Side-chain replacements in a nanobody designed against a bacterial YhcH/YjgK/YiaL family protein

Target, the YhcH/YjgK/YiaL family protein: MVFGTIGTEYKYDLTEPKFQTAFAFLRRKDLADLPEGRIDLEHGVYANIQHYVTSPEETLPFETHDLAFDIHYMAEGEEYIGVYSREYLTVSVPHDDEKEWTLYHEPEFPGKVFLHTGEFLVVEPECAHKPRCSAGQCKAVKKIVMKVPV

Starting binder, a nanobody (VHH): EVQLVESGGGLVEAGGSLRLSCVASGLTLDRYDLAWFRQVPGQEREFVSHIGWIRDFTYYADSVKGRFTISRDNAKNAMYLQMNELKPDDTAVYYCAAQRYLGGIMTGSIDYAFWGQGTQVTVSS

The predicted pose of the binder on its target:
């Protein structure tokens, strides 16, 4: 799990072409103007452009992905992302091949990351995450999720 | 094979009430995020209301908050929209929509995979 701001990613060993492709995309200056949808890139990398309203954390599940790293990037707005090692979670919904996720019950003491505009969170398959959590009020955000193949 | 079927639309005087229903077949709604959208001819579909899969969390567009109530009945495989204090501006075709495991309040029509045919609501002054 890597939490940072665009421009600081060089401090981590993320030099593989697939990660360089993902971070090159996240350095674009027009990200907040992109319409919802999927953009395919090189090395099996793609971007999911998402516009949504944040929800109370108790209304959202923890999830994992088996086939990709997620890079959550906040193009506009802010959210909390719950974090927890999947090893210590109890599965609530078995892996869904269409969504490519497994869902989990809430742990007693989850970690949380507050993601501001311009910040990113890299999560590997072993790290469960609960994105889209509001900080008090439900608010509209523009989020980009980079999918980087394992 | 998946169908969402709306009913309960019609003509009503301003200040009146209607209850819309959406019944699903070919899928079970119990693990779906559900929404109502509406559309006036020549305009894009407008978000009206959402009911989440977890805890049935409800969310409303500002234009209908306090007047409309979304609910679901998983035993009947149905969703409802109770519309009170109707205004002429509420005149539209109302659509039910569903998406599996959204995990949030998705207000864009692009986010929903399954749609009903729509039901006309006309509010006279």

The target site includes strand residues H51 to V53, a loop and helix running from T54 to P61, and the nonpolar side chains of V93, W101, L103 and C138. Its loops also supply the charged residues E36, D96, E98, K99 and R132. The nanobody meets this surface with CDR2 and CDR3. Numbering is sequential along each chain and follows no antibody scheme. All structures and effects on binding described here are computed, not measured.

1. What does D111->N in the binder's CDR3 do to the starting design? Prediction: computed binding goes up. Binder D111 places a negative charge near target E36, whereas the similarly sized but neutral asparagine forms a hydrogen bond with it. Trading repulsion for a polar contact probably explains the gain. This mutant becomes the current lead.

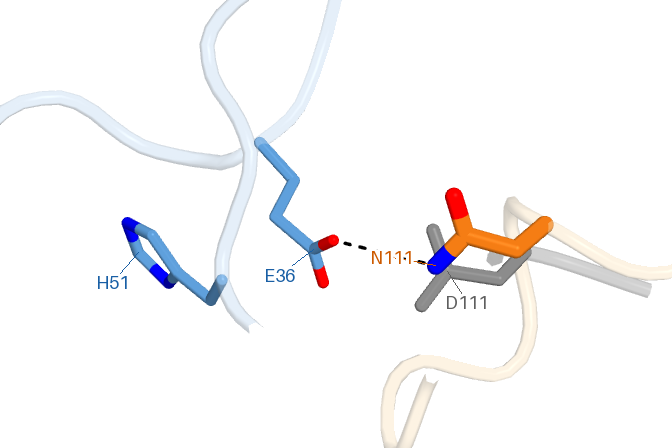
Binder D111->N beside target E36 and H51, with the old side chain gray, the new one orange and target residues blue. Only one of the repeated predictions is pictured each time, with dashes for its possible hydrogen bonds; the text goes by what most predictions agree on, which may be fewer bonds.

2. How does the current lead respond to Y101->R and T107->L in CDR3? Prediction: the pair is expected to enhance affinity, and both replacements are carried forward. Binder Y101 lies against target W101 and L103, and arginine keeps only the W101 contact. Binder T107 grazes target H51 and V53, while leucine settles against V53. Elsewhere, binder L102 gains contact with target W101, and binder M106 leaves target R132. A better nonpolar fit at V53 is plausible, but neither replacement is tested alone.

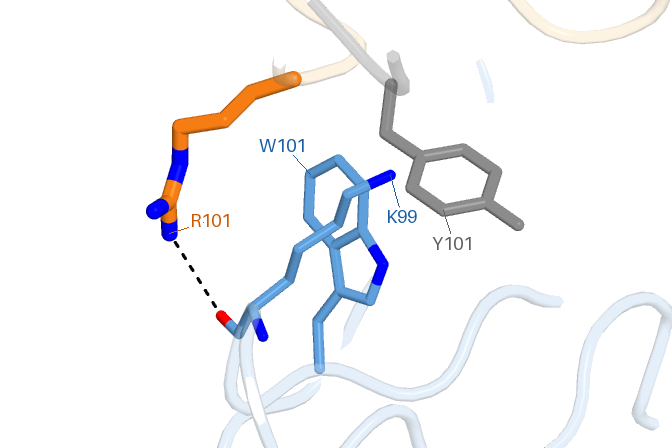
Binder Y101->R with target K99 and W101.

3. What follows from I54->L in CDR2 together with G103->F and G108->R in CDR3? Prediction: computed binding drops sharply, so the current lead stays. In the lead, binder I54 rests on target T59, L60 and P61, binder G103 has a backbone hydrogen bond with target R132, and binder G108 just reaches target E36. The mutant cannot be placed reliably on the target. Two large side chains in place of glycines may crowd the interface or distort CDR3.

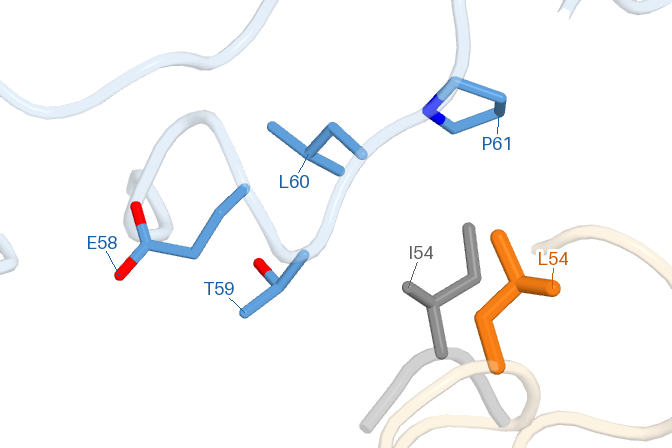
Binder I54->L with target E58, T59, L60 and P61.

4. What if the binder takes I54->S, R100->Q and G104->W? Prediction: the set is expected to reduce affinity greatly and is not kept. No dependable model of the complex emerges. Serine offers less nonpolar surface to target T59, L60 and P61, and glutamine replaces an arginine that only brushes target K99. Tryptophan may not fit where binder G104 skims target S55, L60 and R132. These effects cannot be separated.

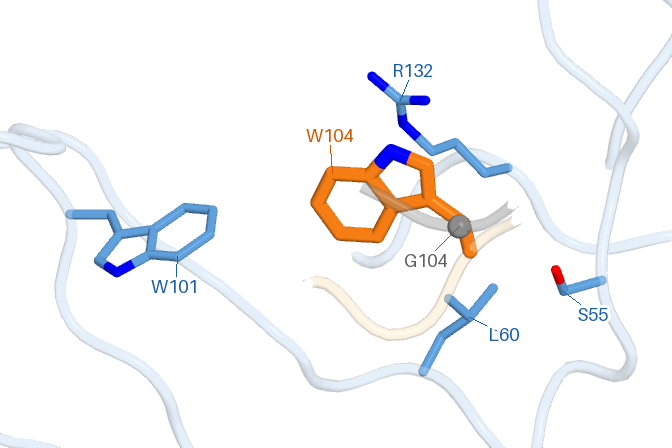
Binder G104->W among target S55, L60, W101 and R132.

5. How do the binder replacements F57->K, L102->D and N111->K fare? Prediction: they are strongly deleterious in the model, which finds no trustworthy arrangement, and the current lead is retained. Beforehand, binder F57 lies on target P56, T59 and C138, binder L102 touches target W101, and binder N111 hydrogen-bonds to target E36. Putting charges at two packing positions is a likely cost, since charged groups give up water reluctantly.

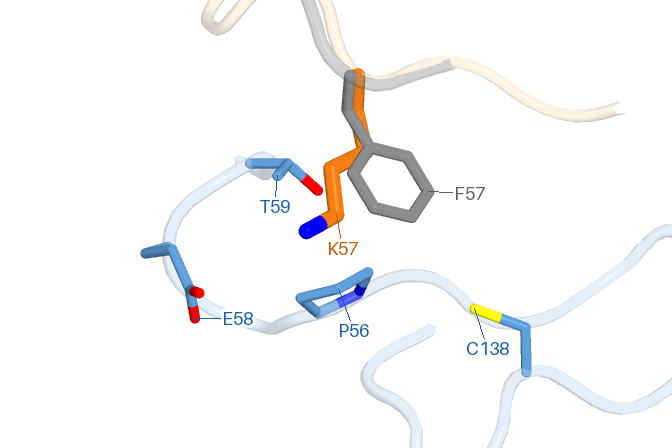
Binder F57->K with target P56, E58, T59 and C138.

6. What is the effect of Y59->M in CDR2 with R101->P and L107->G in CDR3? Prediction: modelled affinity decreases steeply, and the mutant is set aside. Binder Y59 and L107 both press on target V53 in the current lead, while binder R101 lies against target W101. The mutant's placement is too uncertain to show new contacts. It may leave V53 poorly covered, and proline and glycine could also change the loop's preferred shape.

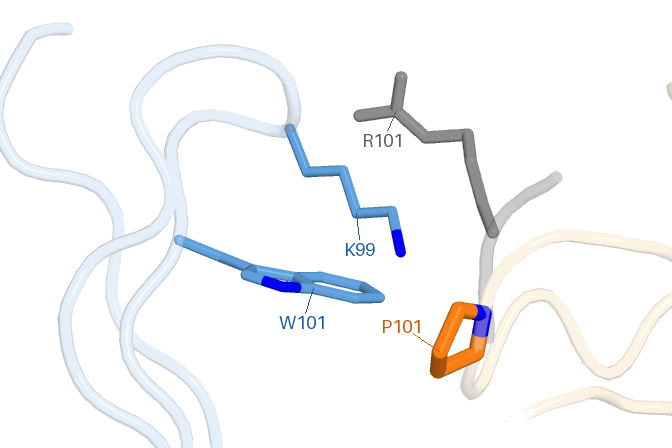
Binder R101->P near target K99 and W101.

7. Does D33->N in the binder's CDR1 make a difference? Prediction: computed binding stays about level, and the current lead is unchanged. Neither aspartate nor asparagine holds a steady contact with the target here, which probably explains why removing this charge matters so little.

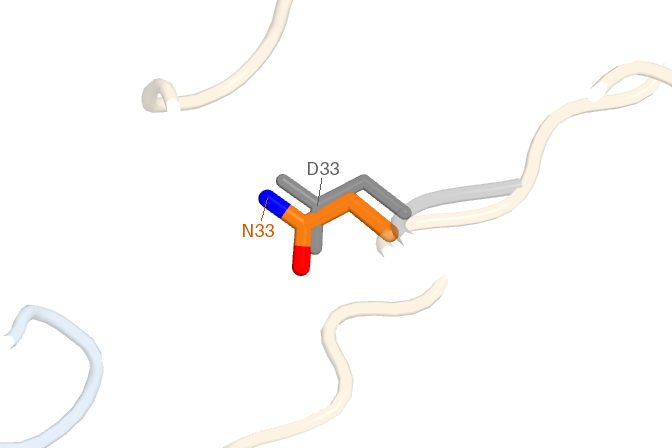
Binder D33->N, with no target residue near enough to draw.

8. What happens with the adjacent CDR3 replacements G104->L and I105->V? Prediction: expected affinity falls a long way, and the pair is dropped. Binder G104 sits lightly against target S55, L60 and R132. Binder I105 contacts target V53 and shares a backbone-to-backbone hydrogen bond with it. The mutant yields no reliable complex. As in mutant 4, a bulky residue at binder position 104 may lack room and disturb the neighbouring backbone pairing.

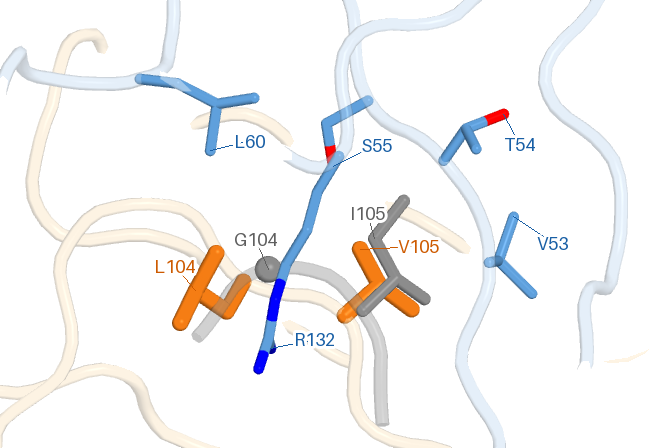
Binder G104->L and I105->V with target V53, T54, S55, L60 and R132.

9. Where do R100->W, R101->G and N111->D leave the binder? Prediction: the combination is roughly neutral for computed binding and is not adopted. Tryptophan turns a faint contact with target K99 into fuller packing. Glycine gives up target W101 and only grazes target L103, while aspartate again puts a like charge beside target E36. Since that last change undoes mutant 1, gains and losses may be cancelling.

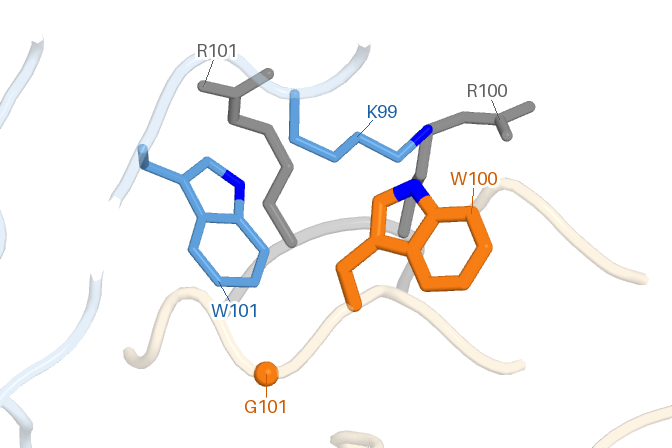
Binder R100->W and R101->G with target K99 and W101.

10. What does Y59->N do alone in CDR2? Prediction: it is expected to reduce affinity severely, so tyrosine stays. Binder Y59 leans on target V53, whereas asparagine makes no lasting target contact. The short polar amide apparently cannot stand in for a broad aromatic ring against this nonpolar side chain.

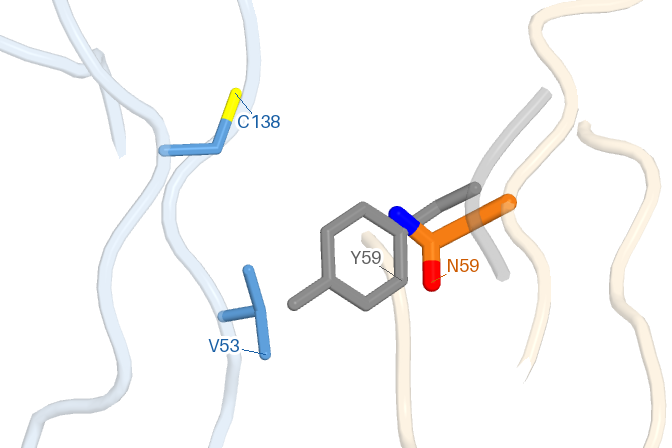
Binder Y59->N with target V53 and C138.

11. How does the binder fare with I54->L, G103->N and G108->S? Prediction: modelled affinity increases, making this mutant the current lead. Leucine preserves the contacts with target T59, L60 and P61. Asparagine retains the backbone hydrogen bond with target R132 and adds packing against target P61 and W101. Serine, like glycine, hardly meets target E36. Meanwhile binder R100 gains a salt bridge to target E98, binder R101 reaches target V93, and binder L102 loses target W101. The added packing and charge pairing could account for the gain, though no single replacement can be credited.

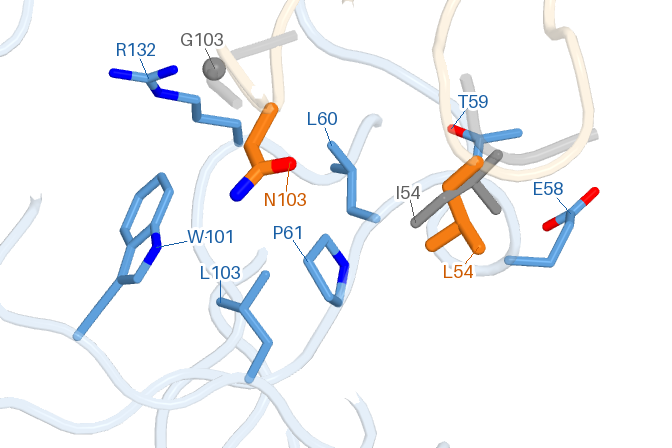
Binder I54->L and G103->N with target residues including T59, L60, P61, W101 and R132.

12. What comes of I105->V and I110->F in CDR3? Prediction: expected affinity is essentially unchanged, and the current lead stands. Valine keeps both the backbone hydrogen bond and the packing with target V53, which points to G104->L as the likelier problem in mutant 8. Phenylalanine keeps contact with target E36 and adds G37, while binder F57 trades target C138 for S55. These altered contacts bring no evident net benefit.

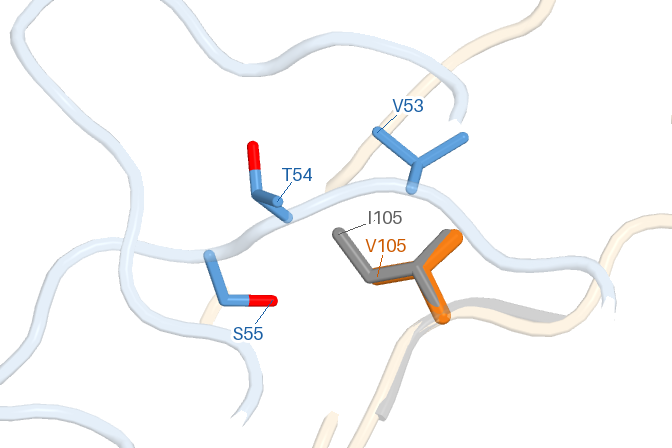
Binder I105->V beside target V53, T54 and S55.

13. What if CDR2 carries L54->I and R55->G? Prediction: computed binding goes down heavily, and neither replacement is kept. Binder R55 lies along target E58 and hydrogen-bonds to its backbone, but glycine holds no stable contact. The nanobody shifts, with its residue 54 moving from target T59, L60 and P61 to V93, and its F57 losing target P56, T59 and C138. Binder R31 now pairs with target D96 and binder Y59 meets target T59, but binder R100 nears the like charge of target K99. Because earlier leads carry isoleucine at 54, losing the arginine is the more probable cause.

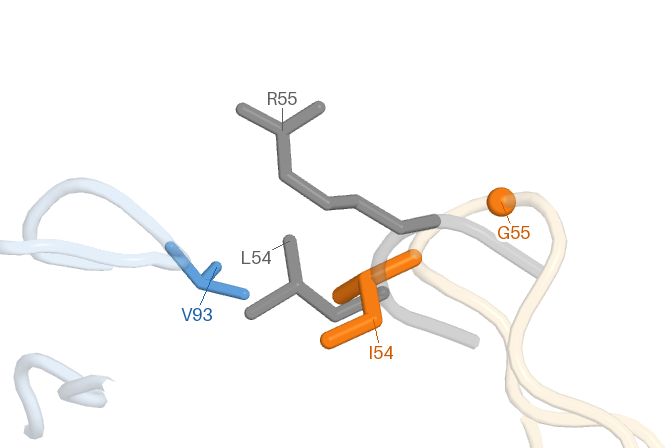
Binder L54->I and R55->G with target V93.

14. How do Y59->F and S108->L affect the binder? Prediction: together they are deleterious to modelled affinity, so the current lead remains. Binder Y59 touches both target V53 and C138 in the lead, and phenylalanine keeps only V53. Leucine presses on target E36, which serine merely skims. The missing hydroxyl, a nonpolar group beside a carboxylate, or both may be responsible.

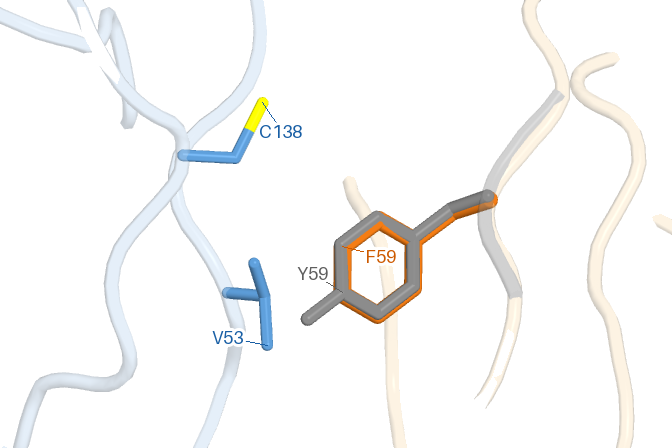
Binder Y59->F with target V53 and C138.

15. What results from the binder replacements L54->R, S108->R and N111->Q? Prediction: a large decrease in affinity is expected, and the mutant is discarded. The changes fall on the leucine that covers target T59, L60 and P61, the serine that brushes target E36, and the asparagine bonded to E36. With no credible placement, new contacts cannot explain the result. Arginine may suit the largely nonpolar patch poorly, and arginine at binder position 108 is also shared with mutant 3.

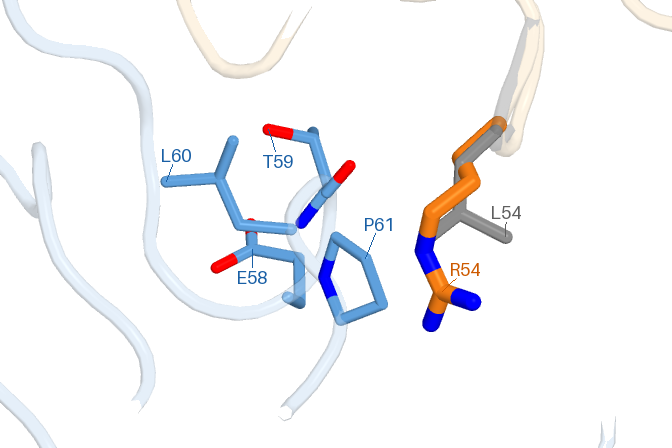
Binder L54->R with target E58, T59, L60 and P61.

The best design overall is mutant 11, which carries I54->L, Y101->R, G103->N, T107->L, G108->S and D111->N. Its predicted binding is far better than that of the starting design, and its interface is modelled with confidence.

Final sequence: EVQLVESGGGLVEAGGSLRLSCVASGLTLDRYDLAWFRQVPGQEREFVSHIGWLRDFTYYADSVKGRFTISRDNAKNAMYLQMNELKPDDTAVYYCAAQRRLNGIMLSSINYAFWGQGTQVTVSS

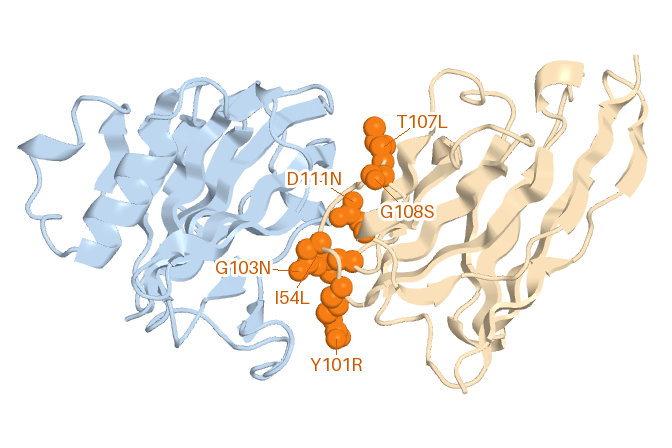
The whole final complex, with the target pale blue, the binder pale orange and side chains that differ from the start as orange spheres.

What does this target want from a binder? In CDR2, the predictions favor leucine or isoleucine at 54 against target T59, L60 and P61, and arginine at 55 against target E58. They also favor tyrosine at binder position 59 over target V53 and C138. Binder F57 adds an aromatic surface for target P56, T59 and C138, while binder W53, never varied, covers target L103.

In CDR3, they favor a neutral hydrogen-bonding asparagine at 111 facing target E36, and isoleucine or valine at 105 pairing with the backbone of target V53. Binder R100 supplies salt bridges to target D96 and E98. Binder R101, N103, L107 and S108 also belong to the favored design, although each arrives only in combination.

The predictions argue most directly against an acid at binder position 111 and a short polar residue at 59. Less certainly, because the evidence comes from combined replacements, they discourage bulk in place of binder G104, large residues at 108, loss of R55, and polar or charged side chains at the packing positions 54 and 57.